Client: This site on dihydrodipicolinate reductase mixes greasy side chains with positively charged ones, so a binder must bury the first kind without stranding the second. My starting point is an antibody Fv, numbered sequentially along each chain.

Target: MLRSLAICGVLMLAALPARAEFATVQDRATFLDLVAGRTLSRPMVTLKVTPDGAISGQGALWQVTGAWTWREGYFCRDLNWGGDALGYDCQVVLARGDTIRFVAERGRGDQAEFKLR

Starting design: VH: EVQLLESGGGLVQPGGSLRLSCAASGFTFSNYDMSWVRQAPGKGLEWVSAISDDGSMIYYADSVKGRFTISRDNSKNTLYLQMNSLRAEDTAVYYCARDDPDSDIQFNLWGRGTLVTVSS VL: QSVLTQPPSVSAAPGQKVTISCSGSSSKKVINAFSWYQQLPGTAPKLLIYDNKKRQSGIPDRFSGSKSGTSATLGITGLQTGDEADYYCGTFDLSRQHIVFGGGTKLTVL

Here is the predicted structure of the unmutated complex.
């Protein structure tokens, strides 16, 4: 529901700062341009995603290993976190500058963000 | 020598605010992720918040989300915790701790702690 | 409610061996890698063991760590009076996406 509110008109007087927005990563080649050779990091977690379909990393007190494929616009992966298999999941990938976001369950689930280093 | 030194603790009434500082020395502060960990008197350790080396990634424990704000100033080698809407259960010694993002070793350096008391 | 359960206290005489347990819930995603921290009276915690069994630099080899399933054990041999402290285990909680600590174990050296 969109309404032309006088309130909205007043508050929208100040143009939003020009900022890069998250853009959906649409294909495997674009995804690899972002991640290959770089580390995905956040506090307590570091990961690498390699073109051969491997995920590896470490964070806090554990190792992460896994495999991924690109399917129908999704990053699809199996992960082991500290020896526990997390199950297959396909995720929407978005990027903004050096920040990459994964949204689980084909974009309907929880999200995780990493800095690309 | 490598050290972390917290300051800014004190007595505050419920609903009040405090800002904690953690001064780092003896290492390149901007290469490390940082955390706040607290310990209520006579109790165990509770992780509070973390911030990445450049400040771009920030996380909070559920118990403090919306009330606490972590930040850092790498030009001053200082980590901060702004604590608003304080409650009695926030009474604790607050430690800053260092993480190395390039290793599997976490919390390998701790400060001495600063006491926050939230009481009428 | 702690995800990790430790006994509240243990004791042993100087020169003896002691173990401290840390149990995770089988129904939670408790990571396969545990850390251990020592907190001497009136001081900040200090990392002893990470990745289940790796000793932090400067920690004597009479401190050891091991893991079985969702449980971890800290072993201390050749107990000294200076080992009297609180000991905490820690692990990564997958659902919370951060470290969680056990409730702590007070070691008394008699």
């Amino acid at each position: 529901m969109l309404r032309s509110l006088a309130i909205c008109g007043v508050l929208m007087l100040a143009a939003l700062p020009a900022r890069a927005e998250f853009a959906t990563v649409q294909d495997r080649a674009t995804f690899l341009d972002l991640v290959a050779g770089r580390t995905l990091s956040r506090p307590m977690v570091t990961l690498k995603v390699t073109p051969d379909g491997a995920i590896s990393g470490q964070g806090a007190l554990w190792q992460v290993t896994g495999a991924w494929t690109w399917r129908e616009g999704y990053f699809c992966r199996d992960l082991n976190w500290g020896g526990d298999a997390l199950g297959y999941d396909c995720q929407v990938v978005l990027a903004r500058g050096d920040t990459i976001r994964f949204v689980a369950e084909r974009g309907r689930g929880d999200q995780a963000e990493f800095k690309l280093r | 020598e490598v050290q972390l030194l917290e300051s800014g603790g004190g007595l505050v009434q419920p609903g009040g605010s405090l800002r904690l500082s953690c001064a780092a020395s003896g290492f390149t502060f901007s290469n490390y992720d940082m955390s706040w960990v607290r310990q209520a008197p006579g109790k165990g350790l509770e992780w509070v918040s973390a911030i990445s080396d450049d400040g771009s990634m920030i996380y909070y424990a559920d118990s403090v989300k919306g009330r606490f704000t972590i930040s850092r100033d790498n030009s001053k080698n200082t980590l901060y915790l702004q604590m608003n809407s304080l409650r009695a259960e926030d009474t604790a010694v607050y430690y800053c701790a260092r993480d190395d993002p390039d290793s599997d070793i976490q919390f390998n350096l701790w400060g001495r702690g600063t006491l926050v008391t939230v009481s009428s | 409610q702690s995800v990790l359960t430790q006994p509240p206290s243990v004791s042993a005489a100087p020169g003896q061996k002691v173990t401290i347990s840390c149990s995770g819930s089988s129904s939670k995603k408790v990571i396969n890698a545990f850390s251990w921290y020592q907190q001497l009276p009136g001081t900040a915690p200090k990392l002893l063991i990470y990745d289940n069994k790796k000793r932090q630099s400067g920690i004597p080899d009479r401190f050891s760590g091991s893991k079985s399933g969702t449980s971890a054990t800290l072993g201390i041999t050749g107990l000294q009076t200076g080992d009297e402290a609180d000991y905490y285990c820690g692990t990564f909680d997958l659902s919370r996406q951060h470290i969680v600590f056990g409730g702590g174990t007070k070691l008394t050296v008699l």

Consultant: Every structure and outcome here is computed, and none is confirmed by experiment. We compare each design with the template, the best one so far.

Client: Heavy-chain Asp33 touches target Pro43 and forms a salt bridge with Arg117, while heavy-chain Met57 lies against target Arg42, Glu113, Phe114 and Lys115. Does D33K/M57Y give the target a stronger partner?

Consultant: No, a far weaker one is predicted, with no reliable pose. Lysine probably turns attraction to Arg117 into repulsion, though the stiffer tyrosine may also fit poorly.

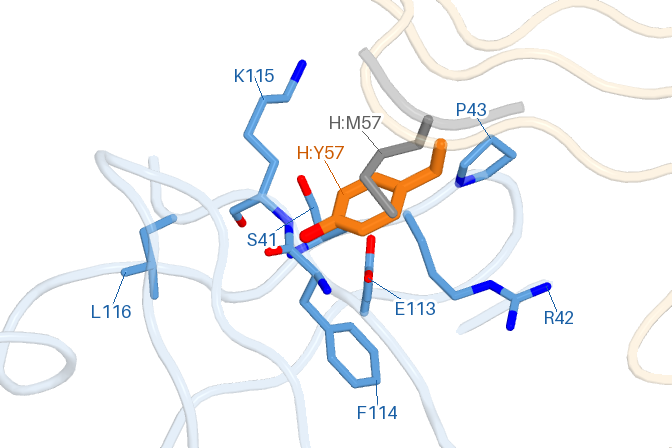
Heavy-chain M57Y overlaid on the template pose near target Arg42 and Phe114, with old side chains gray, new ones orange and target residues blue. Only one of the repeated predictions is pictured each time, with dashes for its possible hydrogen bonds; the text follows the consensus of the predictions, so the two can differ.

Client: Heavy-chain Asp104 only grazes target Ala60. After heavy-chain D33N/D104Y, does the binder attach better?

Consultant: No, it is predicted to attach less well, and its placement is uncertain. Asparagine keeps Asp33's shape but cannot form its salt bridge, which may matter, as may the bulky tyrosine.

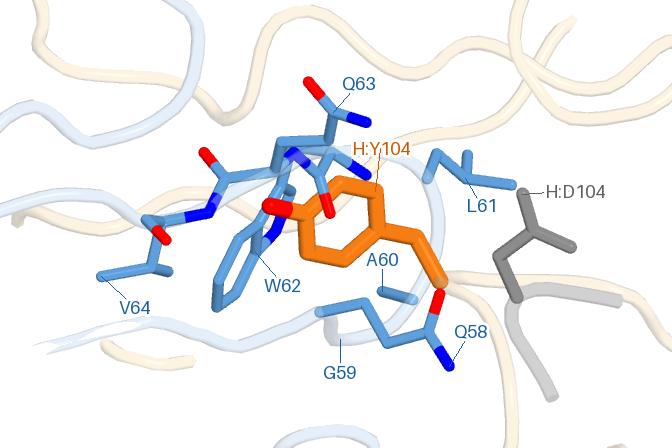
Heavy-chain D104Y overlaid on the template pose near target Gln58 and Ala60.

Client: Light-chain Ile31 rests on target Trp62 and Trp81, and light-chain Phe92 on target Met44, Val45 and Trp62. I claim I31V/F92I and the template bind about equally. True or false?

Consultant: False; predicted binding is far worse, without a dependable pose. Both swaps stay hydrophobic but shrink the side chain, possibly leaving gaps beside the tryptophans.

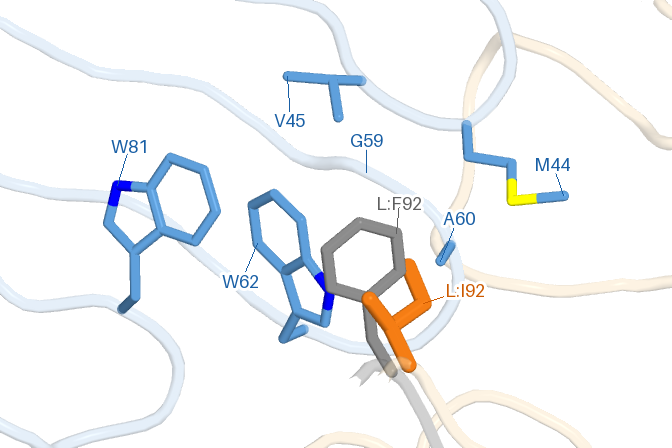
Light-chain F92I overlaid on the template pose near target Met44, Val45 and Trp62.

Client: Heavy-chain Tyr59 lies against target Arg42 and Pro43. Assess whether Y59V, together with heavy-chain D104Y again, damages binding.

Consultant: It does; modelled binding suffers badly and no clear pose emerges. Valine lacks the flat ring that suits arginine and proline, but D104Y could share the blame.

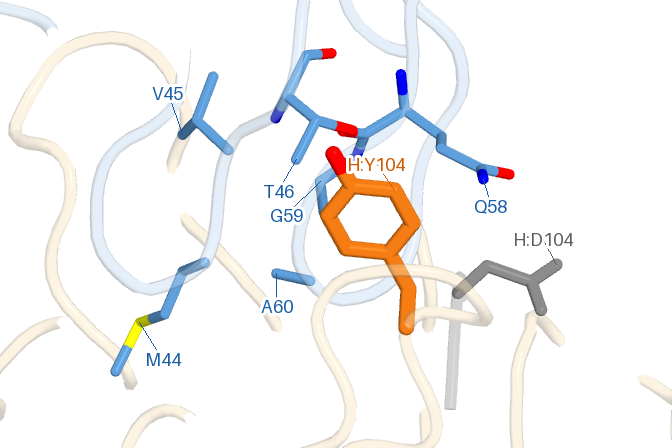
Heavy-chain D104Y overlaid on the template pose near target Met44, Gln58 and Ala60.

Client: Light-chain Ala33 touches target Leu61 and Trp62, and light-chain Ser35 just brushes Leu61. Does A33G/S35Y bind less or more avidly?

Consultant: Less avidly, by prediction, with the pose unresolved. Glycine gives up a methyl group and may loosen the loop, while tyrosine may need more room than serine leaves.

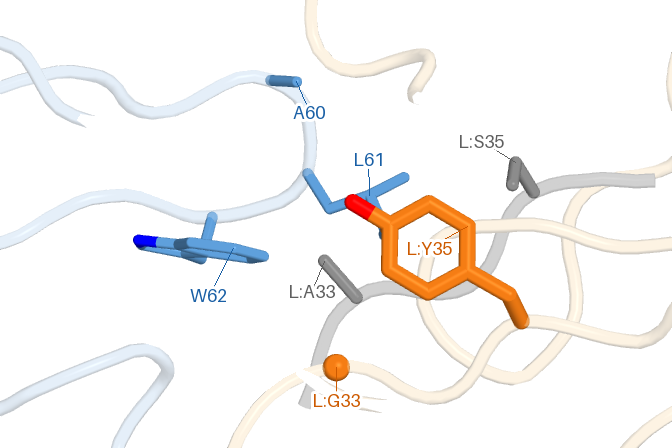
Light-chain A33G/S35Y beside target Ala60, Leu61 and Trp62.

Client: Light-chain Lys53 has no stable contact, while light-chain Gln97 lies against target Arg42 and hydrogen-bonds to it, partly through backbone. Does K53N/Q97N make a stronger partner?

Consultant: Yes, a far stronger one is predicted, and it becomes the template. Asn53 stays out of contact. Asn97 still bonds to Arg42 and adds a hydrogen bond to the target's Pro43 backbone, so the shorter amide seems better placed, though the swaps are not separated. Elsewhere, heavy-chain Asp104 and light-chain Asn32 gain backbone hydrogen bonds with target Gln58 and Asp84, respectively.

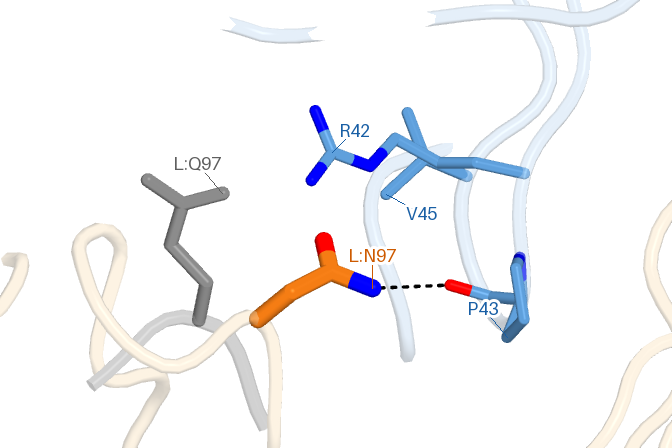
Light-chain Q97N beside target Arg42, Pro43 and Val45.

Client: Heavy-chain Ile105 has no lasting contact, and light-chain Ala33 now sits against target Trp62 and Gly82. With heavy-chain I105H and light-chain A33I, does the binder attach better?

Consultant: No, the computed attachment is much poorer, with no trustworthy pose. Branched isoleucine may crowd a space suited to alanine, and histidine might disturb the heavy-chain loop.

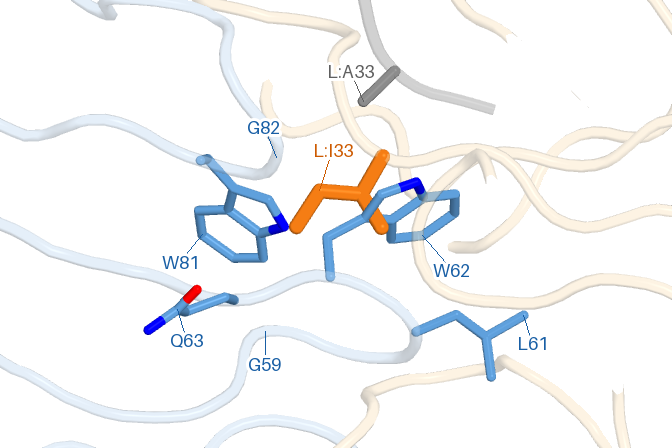
Light-chain A33I overlaid on the template pose near target Trp62 and Gly82.

Client: Heavy-chain Ser103 skims target Gln58, and light-chain Asn97 bonds to target Arg42 and Pro43. I claim heavy-chain S103D with light-chain N97Q binds about like the template. True or false?

Consultant: False; it is predicted to bind far worse. Asp103 finds no stable contact, Gln97 keeps Arg42 but loses the Pro43 bond, and the pose shifts. That supports the case for asparagine, although S103D may contribute.

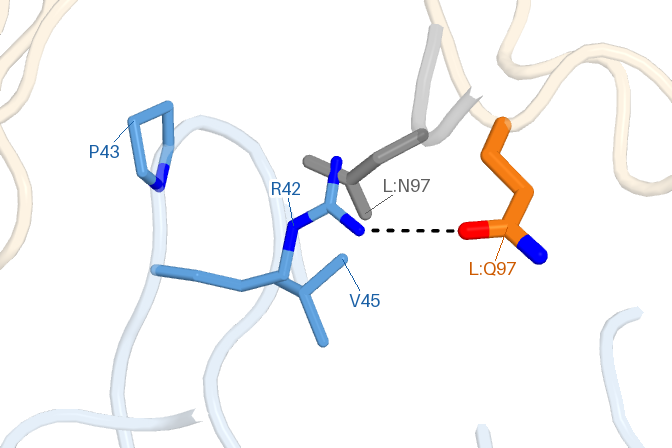
Light-chain N97Q beside target Arg42, Pro43 and Val45.

Client: Heavy-chain Asp99 touches target Met44, and light-chain Tyr50 touches target Leu61. Assess whether the paired swaps D99K/Y50D damage binding.

Consultant: They do; predicted binding suffers heavily and the binder has no settled position. A long positive side chain beside methionine and a carboxylate beside leucine could each be costly to bury.

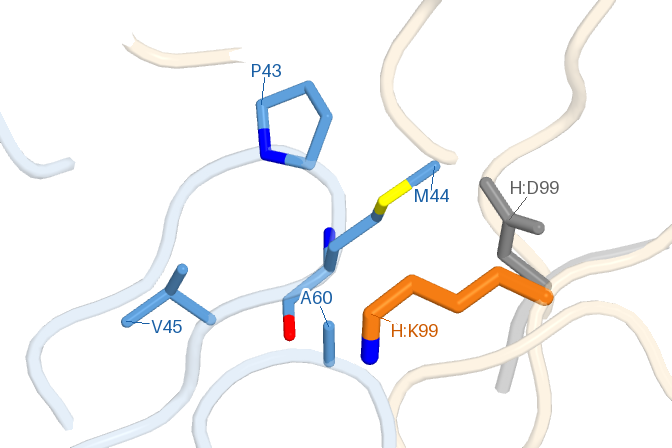
Heavy-chain D99K overlaid on the template pose near target Pro43 and Met44.

Client: Those same light-chain residues, Tyr50 at target Leu61 and Asn97 at target Arg42 and Pro43, change in Y50L/N97Y. Does it bind less or more avidly?

Consultant: Much less avidly, the prediction says. Leu50 hardly reaches Leu61, and Tyr97 leans on target Arg42 and Val45 without asparagine's hydrogen bonds. Added bulk apparently fails to make up for those losses.

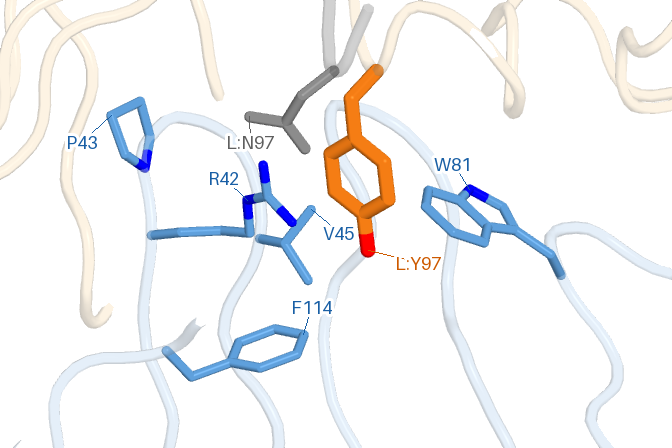
Light-chain N97Y beside target Arg42, Pro43 and Val45.

Client: Heavy-chain Tyr59 now hydrogen-bonds to target Arg42 and covers Pro43, while light-chain Ile31 still meets target Trp62 and Trp81. Does Y59L/I31T make a stronger partner?

Consultant: No, a far weaker one is expected, and the pose is unreliable. Leucine, like valine earlier, lacks tyrosine's ring and hydroxyl, and threonine offers the tryptophans less greasy surface. Either could explain it.

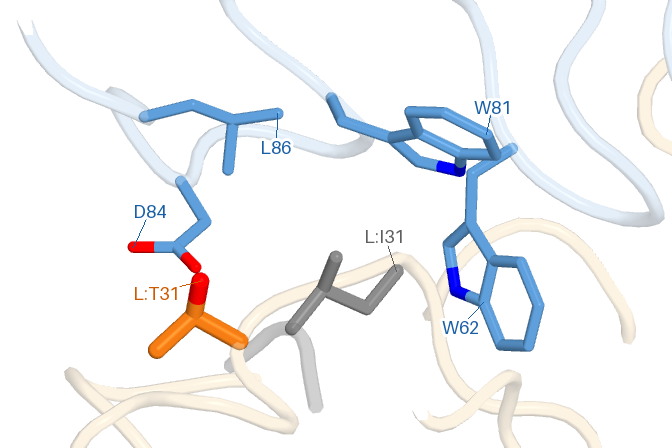
Light-chain I31T overlaid on the template pose near target Trp62 and Trp81.

Client: Heavy-chain Asp54 forms a salt bridge with target Lys115. After D54Q, plus N97K at the light-chain asparagine bonded to target Arg42 and Pro43, does the binder attach better?

Consultant: No, it attaches far less well in the prediction, with no convincing pose. Removing an acid and adding a base both plausibly work against these positive target residues.

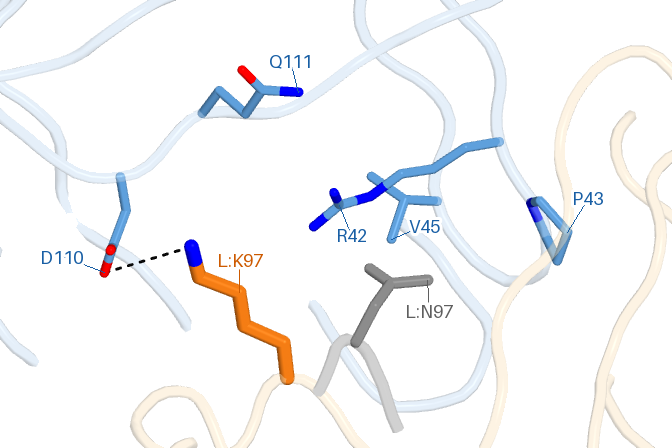
Light-chain N97K beside target Arg42, Pro43 and Val45.

Client: Heavy-chain Asp104 makes a backbone hydrogen bond with target Gln58, and light-chain Phe34 makes one with target Trp62. I claim D104T/F34L binds about like the template. True or false?

Consultant: False; computed binding is far worse, and the placement is doubtful. Backbone bonds can survive a swap, so these contacts do not readily explain it. Loop shape may be involved.

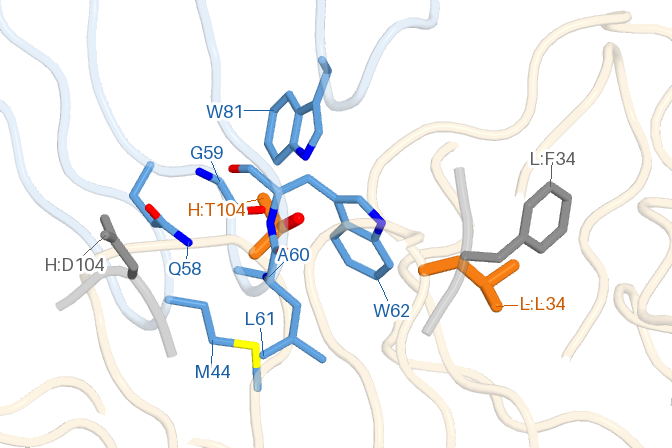
Heavy-chain D104T and light-chain F34L overlaid on the template pose near target Gln58 and Trp62.

Client: Heavy-chain Gln106 touches target Met44 and Ala60 and hydrogen-bonds to the Met44 backbone, while heavy-chain Asn108 has no steady contact. Assess whether Q106P/N108I damages binding.

Consultant: It doesn't; predicted binding improves, making this the template. Pro106 settles against target Leu61 and Ile108 makes no stable contact here, while the bonds from heavy-chain positions 104 and 106 disappear. Proline may stiffen the loop and suit the greasy leucine, but neither swap is tested alone.

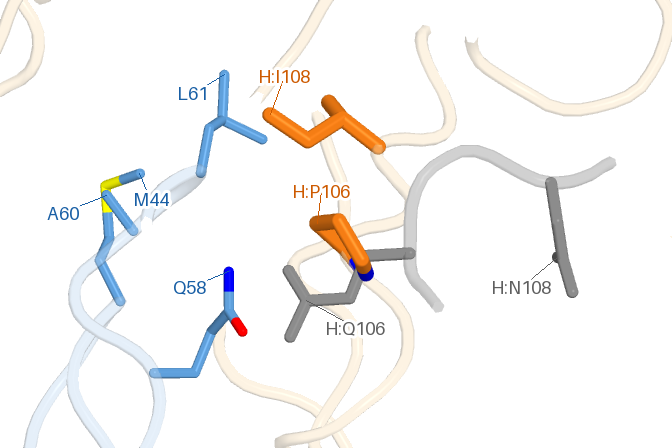
Heavy-chain Q106P/N108I beside target Met44, Ala60 and Leu61.

Client: Heavy-chain Ser103 now brushes target Thr46 and Gln58, and light-chain His98 has no regular contact. Does S103E/H98L bind less or more avidly?

Consultant: More avidly, as modelled, so both swaps join the template. Glu103 rests on target Gly57, and Leu98 grazes target Met44. Heavy-chain Ser56 also gains a hydrogen bond to target Lys115, and heavy-chain Pro101 meets Met44. Glutamate may help through reach, which the earlier aspartate lacks, though Leu98 could matter too.

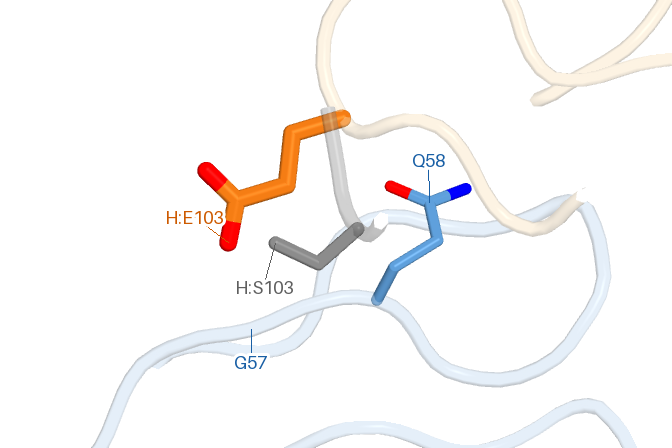
Heavy-chain S103E beside target Gly57 and Gln58, with the previous binder overlaid on the new pose.

Client: Light-chain Phe92 now spans target Met44, Val45, Ala60, Trp62 and Trp81, and light-chain Leu94 touches target Trp81 and Leu86. Does F92L/L94Y make a stronger partner?

Consultant: No, a far weaker one is predicted. Leu92 keeps only the tryptophans. Tyr94 holds Trp81 and gains a backbone hydrogen bond with target Arg42, but loses Leu86. The thinner hydrophobic packing is a likely cause.

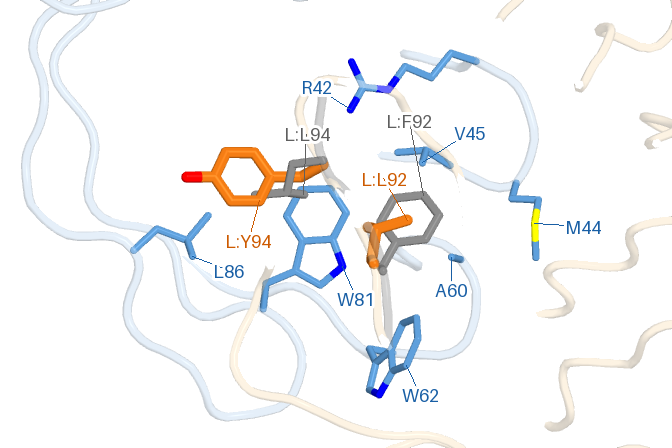
Light-chain F92L/L94Y beside target Met44, Trp62, Trp81 and Leu86.

Client: Light-chain Asn32 touches target Asp84 and makes a backbone hydrogen bond with it. With N32S, and F92L again at that broad light-chain contact, does the binder attach better?

Consultant: No, predicted attachment is far poorer. Ser32 merely skims target Gly82, Leu92 retains only Trp62, and the pose shifts. Every replacement of Phe92 fares badly, suggesting its ring matters, though each comes with another swap.

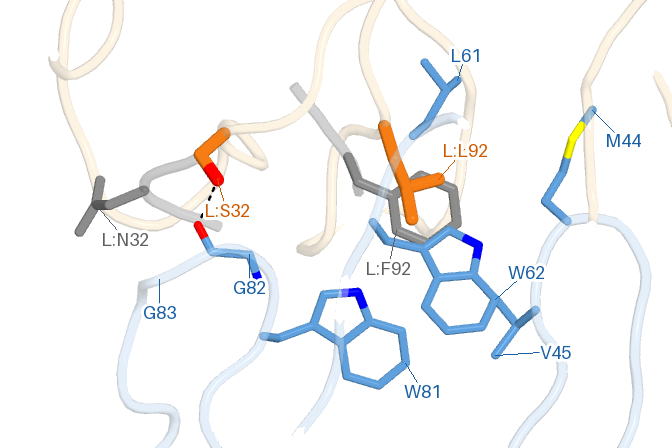
Light-chain N32S/F92L beside target Trp62, Trp81 and Gly82.

Client: Which design is best overall?

Consultant: The one carrying heavy-chain S103E/Q106P/N108I and light-chain K53N/Q97N/H98L. It is predicted to bind far better than the start, with a confidently modelled interface.

Final design: VH: EVQLLESGGGLVQPGGSLRLSCAASGFTFSNYDMSWVRQAPGKGLEWVSAISDDGSMIYYADSVKGRFTISRDNSKNTLYLQMNSLRAEDTAVYYCARDDPDEDIPFILWGRGTLVTVSS VL: QSVLTQPPSVSAAPGQKVTISCSGSSSKKVINAFSWYQQLPGTAPKLLIYDNNKRQSGIPDRFSGSKSGTSATLGITGLQTGDEADYYCGTFDLSRNLIVFGGGTKLTVL

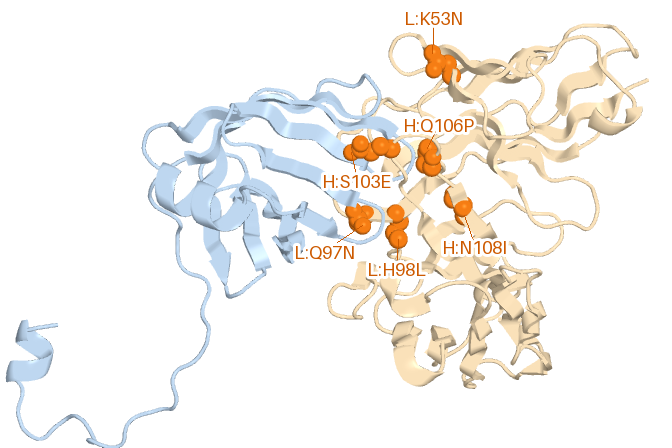
The whole final complex, with the target pale blue, the binder pale orange and side chains differing from the start as orange spheres.

Client: What does this target want from a binder?

Consultant: The predictions favor close hydrophobic packing flanked by well-placed polar groups. On the light chain, that means aromatic Phe92 between target Met44 and the tryptophans, aliphatic Ile31 and Leu94 against Trp81, small Ala33 beside Trp62, and the short amide of Asn97 at Arg42 and Pro43.

On the heavy chain, they favor Tyr59 at target Arg42 and Pro43, acidic Asp53 and Asp54 facing Arg117 and Lys115, and Asp33, which ends up bonded to the Met44 backbone. Nonpolar Pro106 and Ile108 both meet target Leu61 in the final model.

Because the swaps come in pairs, each preference is an inference. Together they argue against adding lysine near the target's basic residues, shrinking the side chains that cover its tryptophans, or replacing light-chain Asn97 with anything longer.